# Shaping a helical minibinder against DivK

Our target is the polar-differentiation response regulator DivK from Oceanospirillaceae, or possibly one domain of it: MSKKTILCIDDDSFTLAQIRDALESDYKLVCAVDPEVGLSLAVKRQPDLILLDVNMPGMNGLELADLLDKITMTSNIPVIFLSAFASPEIQERAEQLDAKAFLTKPCNGRYIKEMVAKFLETE

We begin with this 68-residue minibinder: GPYAGLTGKQARERMKLDEALAKIAAHLRWRQREMAKFKGAGDTRRYQRRKSRYEELKEVYDDLAALP

Folding the sequences together gives this model.
């Protein structure tokens, strides 16, 4: 059986390494370090789930998720936000975008694995 | 009008896509200003990085804009 594909969009190499350590044995990982490449990969690769950093320069993760929601071919892809800081305003915006979860960095590898499996299995 | 011949659902989906295209276009314009800034300053490395991001986003814009 082919593995599910997870797109991870985060400009922090340390976070990407943690995600790879947690997930690459079970999933096909596609990574982008900037939101423009992330958007392109979401459209072109049609991943099964997106892990999306909120705090990116230029186009932040909330703006990118809003774009993904407005594009029919990507609007049904589940999004899990990652953030070093989880203000009530950011959490409210994530809820309005129908995010599946909001995780605070640094992320526990076991917890990331559990959350990803949870939302991929409900498909 | 621009949505003539579409169902209500199709019209709403096209409106959302048009909103997304408008936001992408705004980011493309912002990126162009950034590129001009670095080119004028002689910062070739930052210019090339921004140009690469611009071209990636422009390709997405063109692909989405070509949808029926």
């Amino acid at each position: 059986m082919s593995k599910k594909t997870i797109l991870c969009i985060d400009d922090d190499s340390f976070t990407l390494a943690q995600i790879r350590d947690a997930l690459e044995s079970d999933y096909k990982l596609v990574c982008a370090v900037d939101p423009e490449v992330g958007l392109s990969l979401a459209v072109k690769r049609q991943p099964d789930l997106i892990l999306l950093d909120v705090n990116m320069p230029g186009m932040n993760g909330l703006e990118l998720a809003d774009l993904l929601d407005k594009i029919t071919m990507t609007s049904n892809i589940p999004v899990i936000f990652l953030s070093a800081f989880a203000s009530p305003e950011i959490q409210e915006r994530a809820e309005q975008l129908d995010a599946k979860a909001f995780l605070t960095k640094p992320c526990n590898g076991r917890y990331i694995k559990e959350m990803v499996a949870k939302f991929l299995e409900t498909e | 009008g621009p949505y003539a011949g579409l169902t209500g659902k199709q019209a709403r989906e096209r409106m959302k896509l048009d909103e997304a295209l408008a936001k992408i276009a705004a980011h493309l314009r912002w990126r162009q200003r950034e590129m001009a800034k670095f080119k004028g300053a002689g910062d070739t490395r930052r210019y090339q990085r921004r140009k690469s991001r611009y071209e990636e986003l422009k390709e997405v814009y063109d692909d989405l804009a070509a949808l029926p």

Consider the site. The target offers a hydrophobic patch, including Leu39, Met59, Leu67 and Ile71, alongside acidic Asp34, Glu36 and Asp66 and basic Lys44 and Lys70. The binder meets it with two helices.

All structures and binding effects here are computed, not measured. Each variant is made from the best design so far, the incumbent, and compared with it.

## 1. Arg53Gln

Arg53, in the binder's second helix, forms a salt bridge with the target's Asp34 and rests against Glu36. Replacing it with glutamine is predicted to improve binding, and this variant becomes the incumbent.

Gln53 keeps both neighbors and hydrogen-bonds to Asp34. A shorter, neutral side chain may simply fit this acidic spot more comfortably.

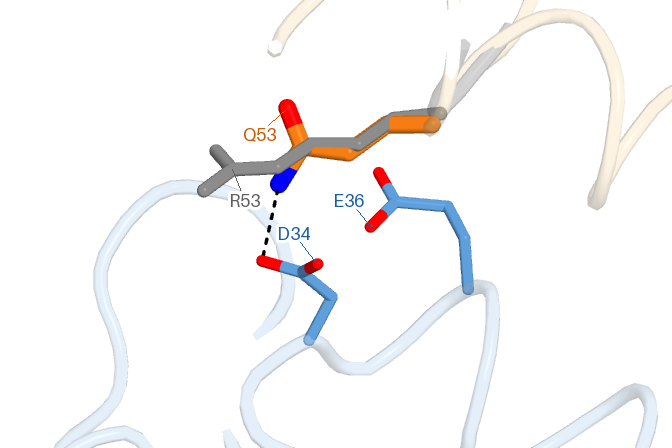
Arg53Gln beside the target's Asp34 and Glu36, with the old side chain gray, the new one orange and target residues blue. Only one of the repeated predictions is pictured each time, with dashes for its possible hydrogen bonds; the text counts only contacts that most of the models share.

## 2. Glu19Arg, Ile24Val, Gln53Tyr, Leu57Lys

On the first helix, Glu19 touches the target's Lys70, and Ile24 its Leu39 and Leu67. On the second, Gln53 bonds to its Asp34 and Leu57 meets its Glu36. Predicted binding is sharply reduced, so the incumbent stays.

No reliable bound arrangement emerges. Placing arginine near a lysine, or a charge at hydrophobic position 57, could be costly, but we cannot separate these effects.

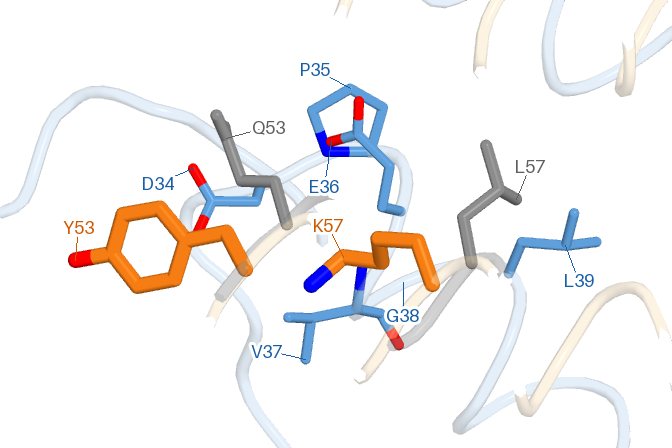
Leu57Lys and Gln53Tyr laid onto the earlier design's pose, beside the target's stretch from Asp34 to Leu39.

## 3. Arg31Tyr, Glu59Thr

Both old residues form salt bridges: first-helix Arg31 with the target's Glu36, and second-helix Glu59 with its Lys44. The pair of substitutions is predicted to be harmful and is dropped.

Tyr31 still reaches Glu36 through a hydrogen bond, while Thr59 only grazes Lys44. These contacts probably fail to repay the lost charge pairs.

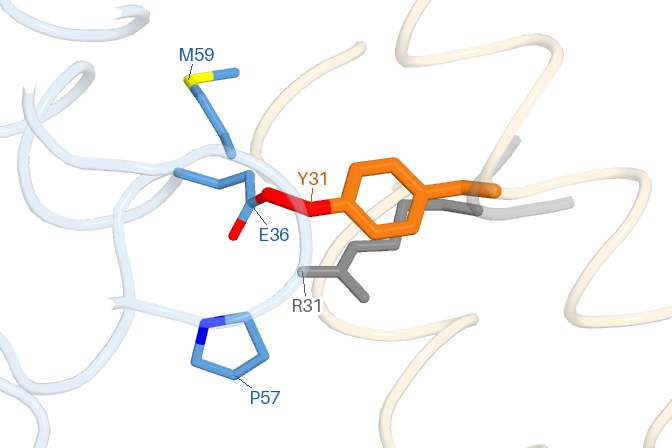
Arg31Tyr with the target's Glu36, Pro57 and Met59.

## 4. Ile24Tyr, Arg31Met

Ile24 sits against the target's Leu39 and Leu67, and Arg31 pairs with its Glu36. This variant is predicted to impair binding severely and is set aside.

Its placement on the target is uncertain. Tyrosine may be too bulky beside those leucines, though the other substitution could contribute.

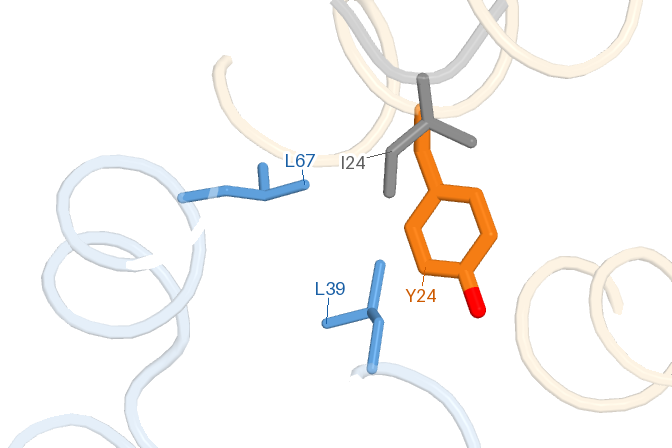
Ile24Tyr with the target's Leu39 and Leu67.

## 5. Lys16Phe, Leu57Pro, Glu59Arg, Val60Leu

Lys16, on the first helix, contacts the target's Lys70. Along the second, Leu57 meets its Glu36, Glu59 its Lys44, and Val60 its Leu39 and Ser40. Predicted binding is greatly reduced, and we keep the incumbent.

There are no trustworthy new contacts to inspect. Proline may disrupt the helix, and Arg59 may repel the target's Lys44.

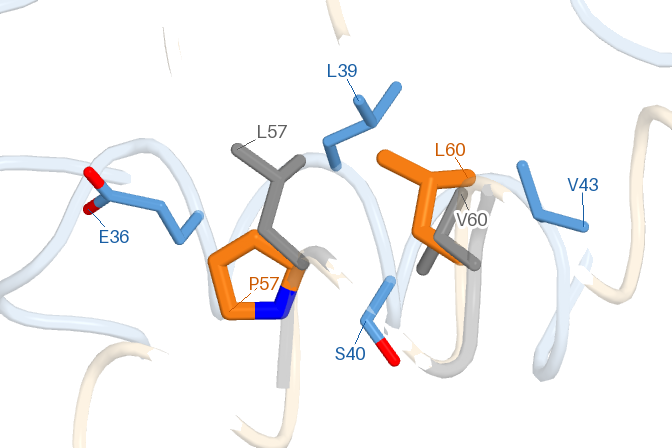
Val60Leu and Leu57Pro laid onto the earlier design's pose, near the target's Glu36, Leu39, Ser40 and Val43.

## 6. Lys23Met, Glu56Thr

First-helix Lys23 forms a salt bridge with the target's Asp66 and touches Leu67. Second-helix Glu56 lies against its Glu36 and Val37 and hydrogen-bonds to Ser40. Together the substitutions are predicted to be helpful, and both carry forward.

Met23 stretches across the target's Asp66, Leu67 and Lys70, while Thr56 retains Glu36 and Val37. Nonpolar packing may outweigh the lost polar bonds, though neither substitution can claim the credit alone.

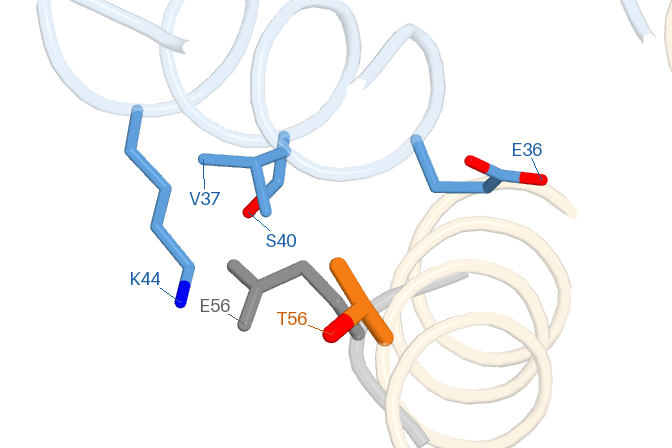
Glu56Thr with the target's Glu36, Val37, Ser40 and Lys44.

## 7. Ile24Leu, Arg31Pro, Leu57Val, Glu59Leu

Ile24 touches the target's Leu39 and Leu67, Arg31 and Leu57 share its Glu36, and Glu59 pairs with its Lys44. Predicted binding is reduced, and the incumbent holds.

Leu24 keeps only Leu67, and Val57 still meets Glu36, but Pro31 and Leu59 make no lasting contact. The binder's Trp30 gains the target's Pro57, while Thr56 loses its Val37. Lost contacts and a proline within a helix are plausible causes.

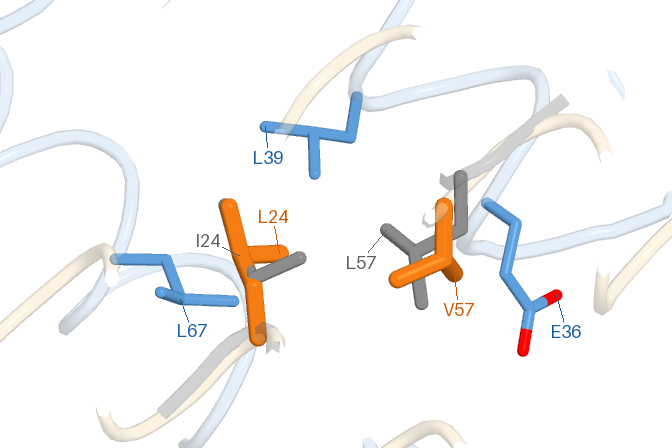
Ile24Leu and Leu57Val with the target's Glu36, Leu39 and Leu67.

## 8. Glu13Arg, Lys16Asn, Arg31Leu, Leu57Tyr

Early in the first helix, Glu13 brushes the target's Thr72 and Lys16 meets its Lys70. Arg31 and Leu57 both engage its Glu36. The combination is predicted to be very harmful and is discarded.

Arg13 and Asn16 keep the old contacts. Tyr57 spreads over the target's Glu36, Leu39 and Met59, yet Leu31 has no steady partner, and packing of Gln53 on the target's Asp34 and Thr56 on its Val37 is lost. Perhaps tyrosine buries its hydroxyl poorly or shifts the helix.

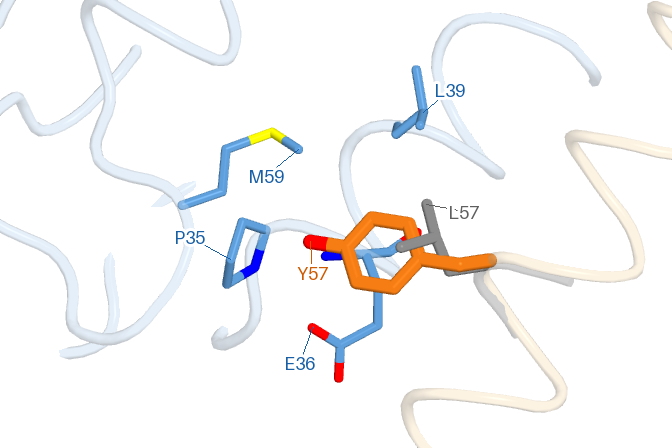
Leu57Tyr with the target's Pro35, Glu36, Leu39 and Met59.

## 9. Ile24Met, Arg49Lys, Leu57Phe, Val60Ile

Ile24 contacts the target's Leu39 and Leu67. On the second helix, Arg49 forms a salt bridge with its Asp34, Leu57 meets Glu36, and Val60 meets Leu39 and Ser40. Predicted binding is essentially unchanged, so the incumbent remains.

Met24 keeps both leucines. Phe57 adds the target's Leu39, Met59 and Leu67, Ile60 adds its Val43, and the binder's His27 gains Gly58 and a hydrogen bond to Glu36. Lys49, however, loses the bridge, which may cancel these gains.

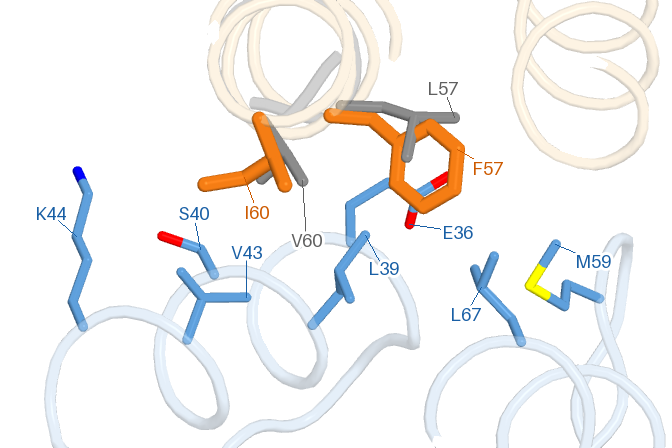
Leu57Phe and Val60Ile amid target residues including Glu36, Leu39, Val43, Met59 and Leu67.

## 10. Lys16Asn

Lys16 rests against the target's Lys70. Asparagine here is predicted to be harmless, but offers no clear gain and is not kept.

Asn16 touches the same lysine, suggesting that this contact needs neither length nor positive charge. It is therefore an unlikely culprit in variant 8.

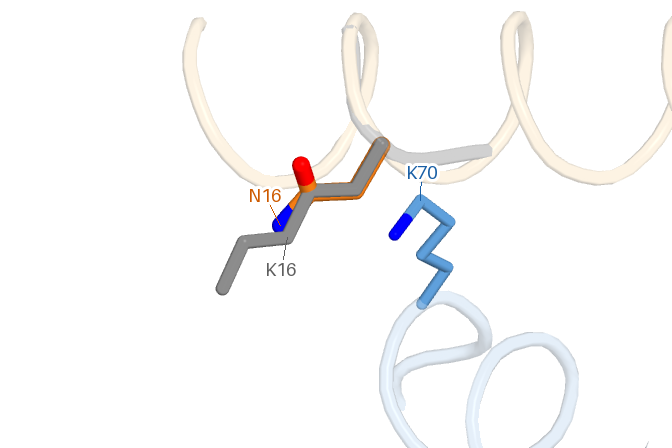
Lys16Asn beside the target's Lys70.

## 11. Leu64Ala

Leu64, near the end of the second helix, leans on the target's Ile71. Trimming it to alanine is predicted to impair binding, so leucine stays.

Ala64 makes no lasting contact. Because this substitution comes alone, we can reasonably infer that hydrophobic reach toward Ile71 matters.

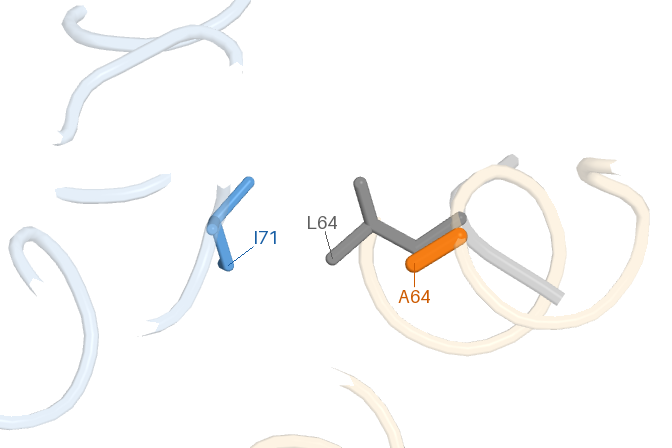
Leu64Ala beside the target's Ile71.

## 12. Gly1Asn, Glu13Gln, Leu17Tyr, Ala26Lys

Gly1, in a loop, and Ala26, in the first helix, have no steady target partner. Glu13 and Leu17 skim the target's Thr72 and Lys70, respectively. Predicted binding is reduced, and nothing carries forward.

Gln13 gains a hydrogen bond to Thr72, Tyr17 still only skims Lys70, and the other two remain unengaged. The binder's Gln53 loses its packing against the target's Asp34, but the contacts give no clear explanation.

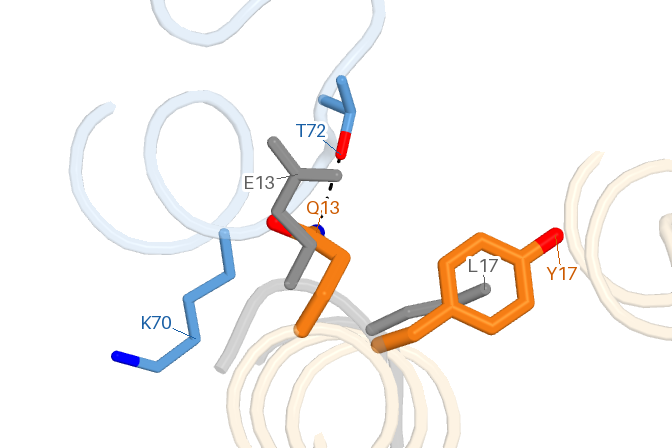
Glu13Gln and Leu17Tyr with the target's Lys70 and Thr72.

## 13. Tyr3Asn, Glu19Gln

Loop residue Tyr3 has no stable contact with the target, while Glu19 lies against its Lys70. With predicted binding about unchanged, we retain the incumbent.

Asn3 stays unengaged and Gln19 preserves the contact, so the negative charge at position 19 appears dispensable.

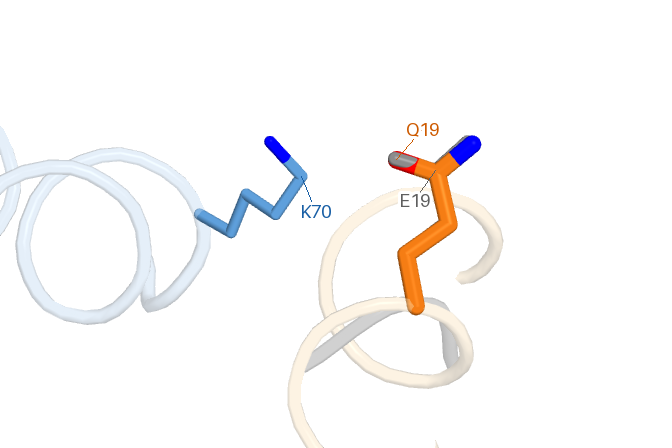
Glu19Gln beside the target's Lys70.

## 14. Arg31His, Arg49Ile, Gln53Thr, Leu57Lys

These residues all face the target's acidic pair: Arg31 and Leu57 touch Glu36, Arg49 touches Asp34, and Gln53 touches both. The variant is predicted to impair binding greatly and is dropped.

No dependable complex is modelled. Removing both arginine bridges may be costly, and lysine at position 57 is again a suspect, as in variant 2.

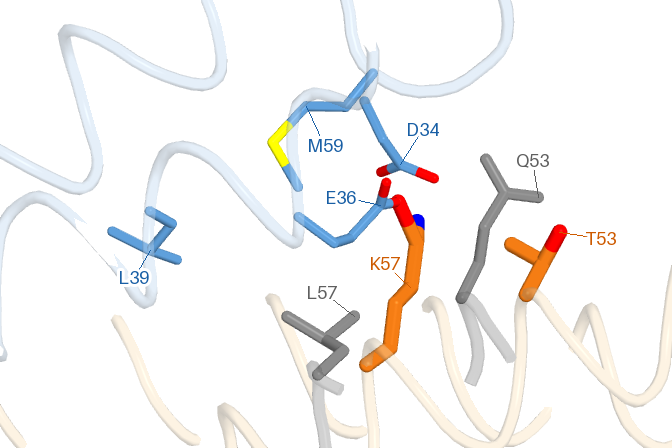
Leu57Lys and Gln53Thr with the target's Asp34, Glu36, Leu39 and Met59.

## 15. Arg12Asp, Gln48Arg

Neither Arg12 in the first helix nor Gln48 in the second touches the target consistently. The substitutions are predicted to be harmless, leaving the incumbent in place.

The new residues also stay out of the interface, which probably explains why their changes in charge matter so little.

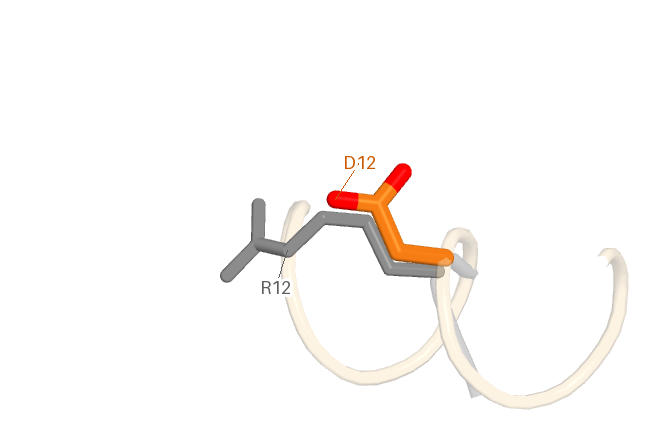
Arg12Asp, with no target residue close enough to draw.

## 16. Ile24Thr, His27Glu, Arg49Gln, Leu64Glu

Ile24 meets the target's Leu39 and Leu67, first-helix His27 its Met59, and Leu64 its Ile71. Arg49 pairs with its Asp34. Predicted binding is strongly reduced, and the incumbent stands.

The binder cannot be placed with confidence. A likely reason is that polar and charged groups now face the hydrophobic patch, while a salt bridge is removed as well.

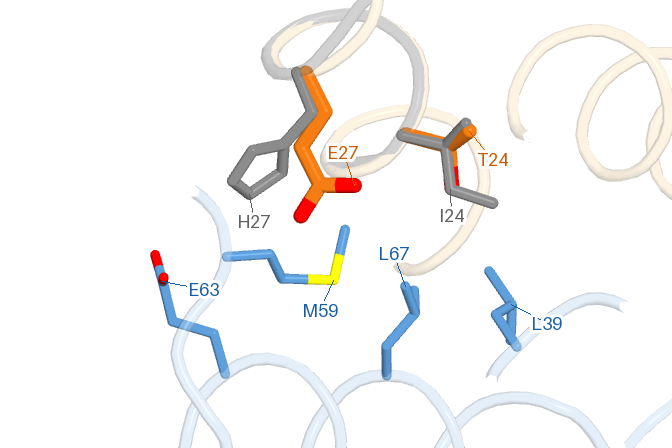
His27Glu and Ile24Thr laid onto the earlier design's pose, near the target's Leu39, Met59, Glu63 and Leu67.

## 17. Arg31Leu, Gln53Asn, Leu57Ala, Glu59Asp

Arg31, Gln53 and Leu57 surround the target's Glu36. Gln53 also bonds to its Asp34, and Glu59 pairs with its Lys44. Predicted binding is improved, and all four substitutions enter the incumbent.

Leu31, Asn53 and Ala57 all touch Glu36, Asn53 still meets Asp34 without the hydrogen bond, and Asp59 preserves the bridge. The binder's His27 now packs against and hydrogen-bonds to Glu36, and its Ala20 reaches the target's Ile71. Every new side chain is smaller, so the helices may settle closer. Arg31Leu also appears in variant 8, a reminder that we are judging combinations.

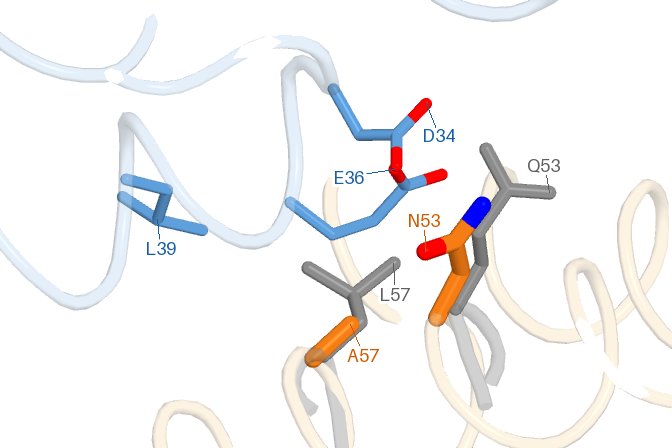
Gln53Asn and Leu57Ala with the target's Asp34, Glu36 and Leu39.

## 18. Glu13Gln, Leu31Phe, Asp59Glu, Leu64Met

Glu13 grazes the target's Thr72, Leu31 meets its Glu36, Asp59 pairs with its Lys44, and Leu64 touches its Ile71. This set is predicted to be very harmful and is not kept.

Each new residue keeps its predecessor's partner, and Asn53 even gains hydrogen bonds to the target's Asp34 and Glu36. But the binder's His27 loses Glu36 and its Ala20 loses Ile71. Longer side chains may undo the close fit.

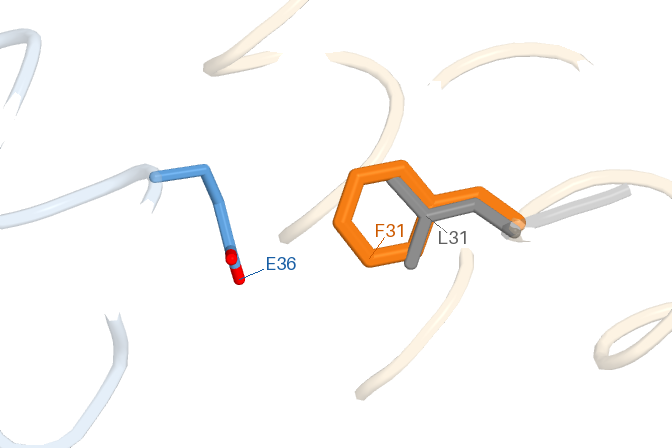
Leu31Phe beside the target's Glu36.

## 19. Lys16Asp, Ala20Phe

On the first helix, Lys16 touches the target's Lys70 and Ala20 its Ile71. Predicted binding is reduced, so the incumbent stays.

Asp16 keeps Lys70, and Phe20 reaches the target's Leu39, Leu67, Lys70 and Ile71. Meanwhile, the binder's Met23 and Trp30 lose the target's Lys70 and Pro57, respectively. The ring may wedge the helix outward, although the charge reversal could also contribute.

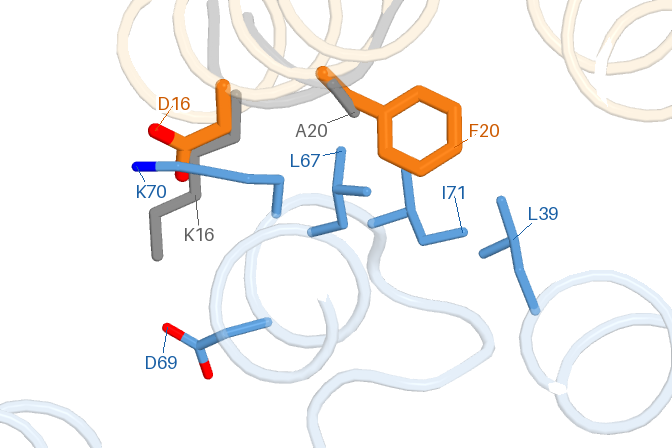
Ala20Phe and Lys16Asp with the target's Leu39, Leu67, Asp69, Lys70 and Ile71.

## What DivK wants from a binder

The best design is variant 17, with predicted binding greatly improved over the start. It carries Lys23Met, Arg31Leu, Arg53Asn, Glu56Thr, Leu57Ala and Glu59Asp, and its interface is modelled with confidence.

Here is its sequence: GPYAGLTGKQARERMKLDEALAMIAAHLRWLQREMAKFKGAGDTRRYQRRKSNYETAKDVYDDLAALP

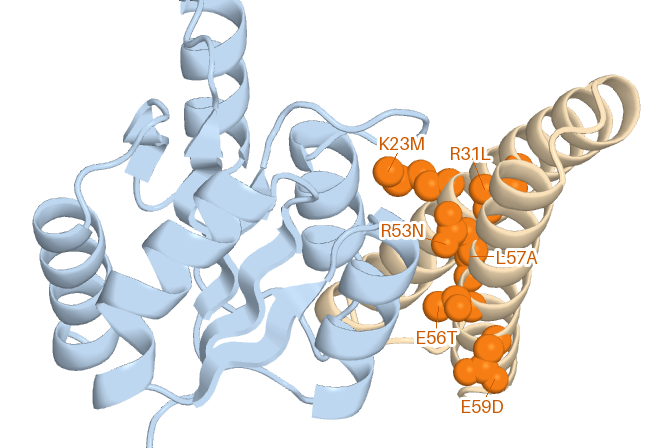
The final complex, with the target pale blue, the binder pale orange and side chains that differ from the start as orange spheres.

The predictions favor nonpolar side chains over the hydrophobic patch: Met23 and Ile24 at the target's Leu67, Ile24 and Val60 at its Leu39, and small Ala20 with longer Leu64 at its Ile71. Of these, only Leu64 is tested alone. The binder's His27 and Trp30 cover the target's loop from Pro57 to Met59.

Around the target's Glu36, they favor a compact, neutral group of Leu31, Asn53, Thr56 and Ala57, with His27 supplying a hydrogen bond. Complementary charges flank this core: Arg49 for the target's Asp34, and Asp59 for its Lys44. Binder positions 16 and 19, near the target's Lys70, tolerate neutral amides.

The predictions disfavor shortening Leu64 to alanine. With less certainty, since these substitutions come in groups, they also disfavor helical prolines, charges facing the hydrophobic patch, lysine at binder position 57, and aromatic rings at 20, 24 and 31. Above all, they seem to favor a close fit of both helices over extra contacts from any one large side chain.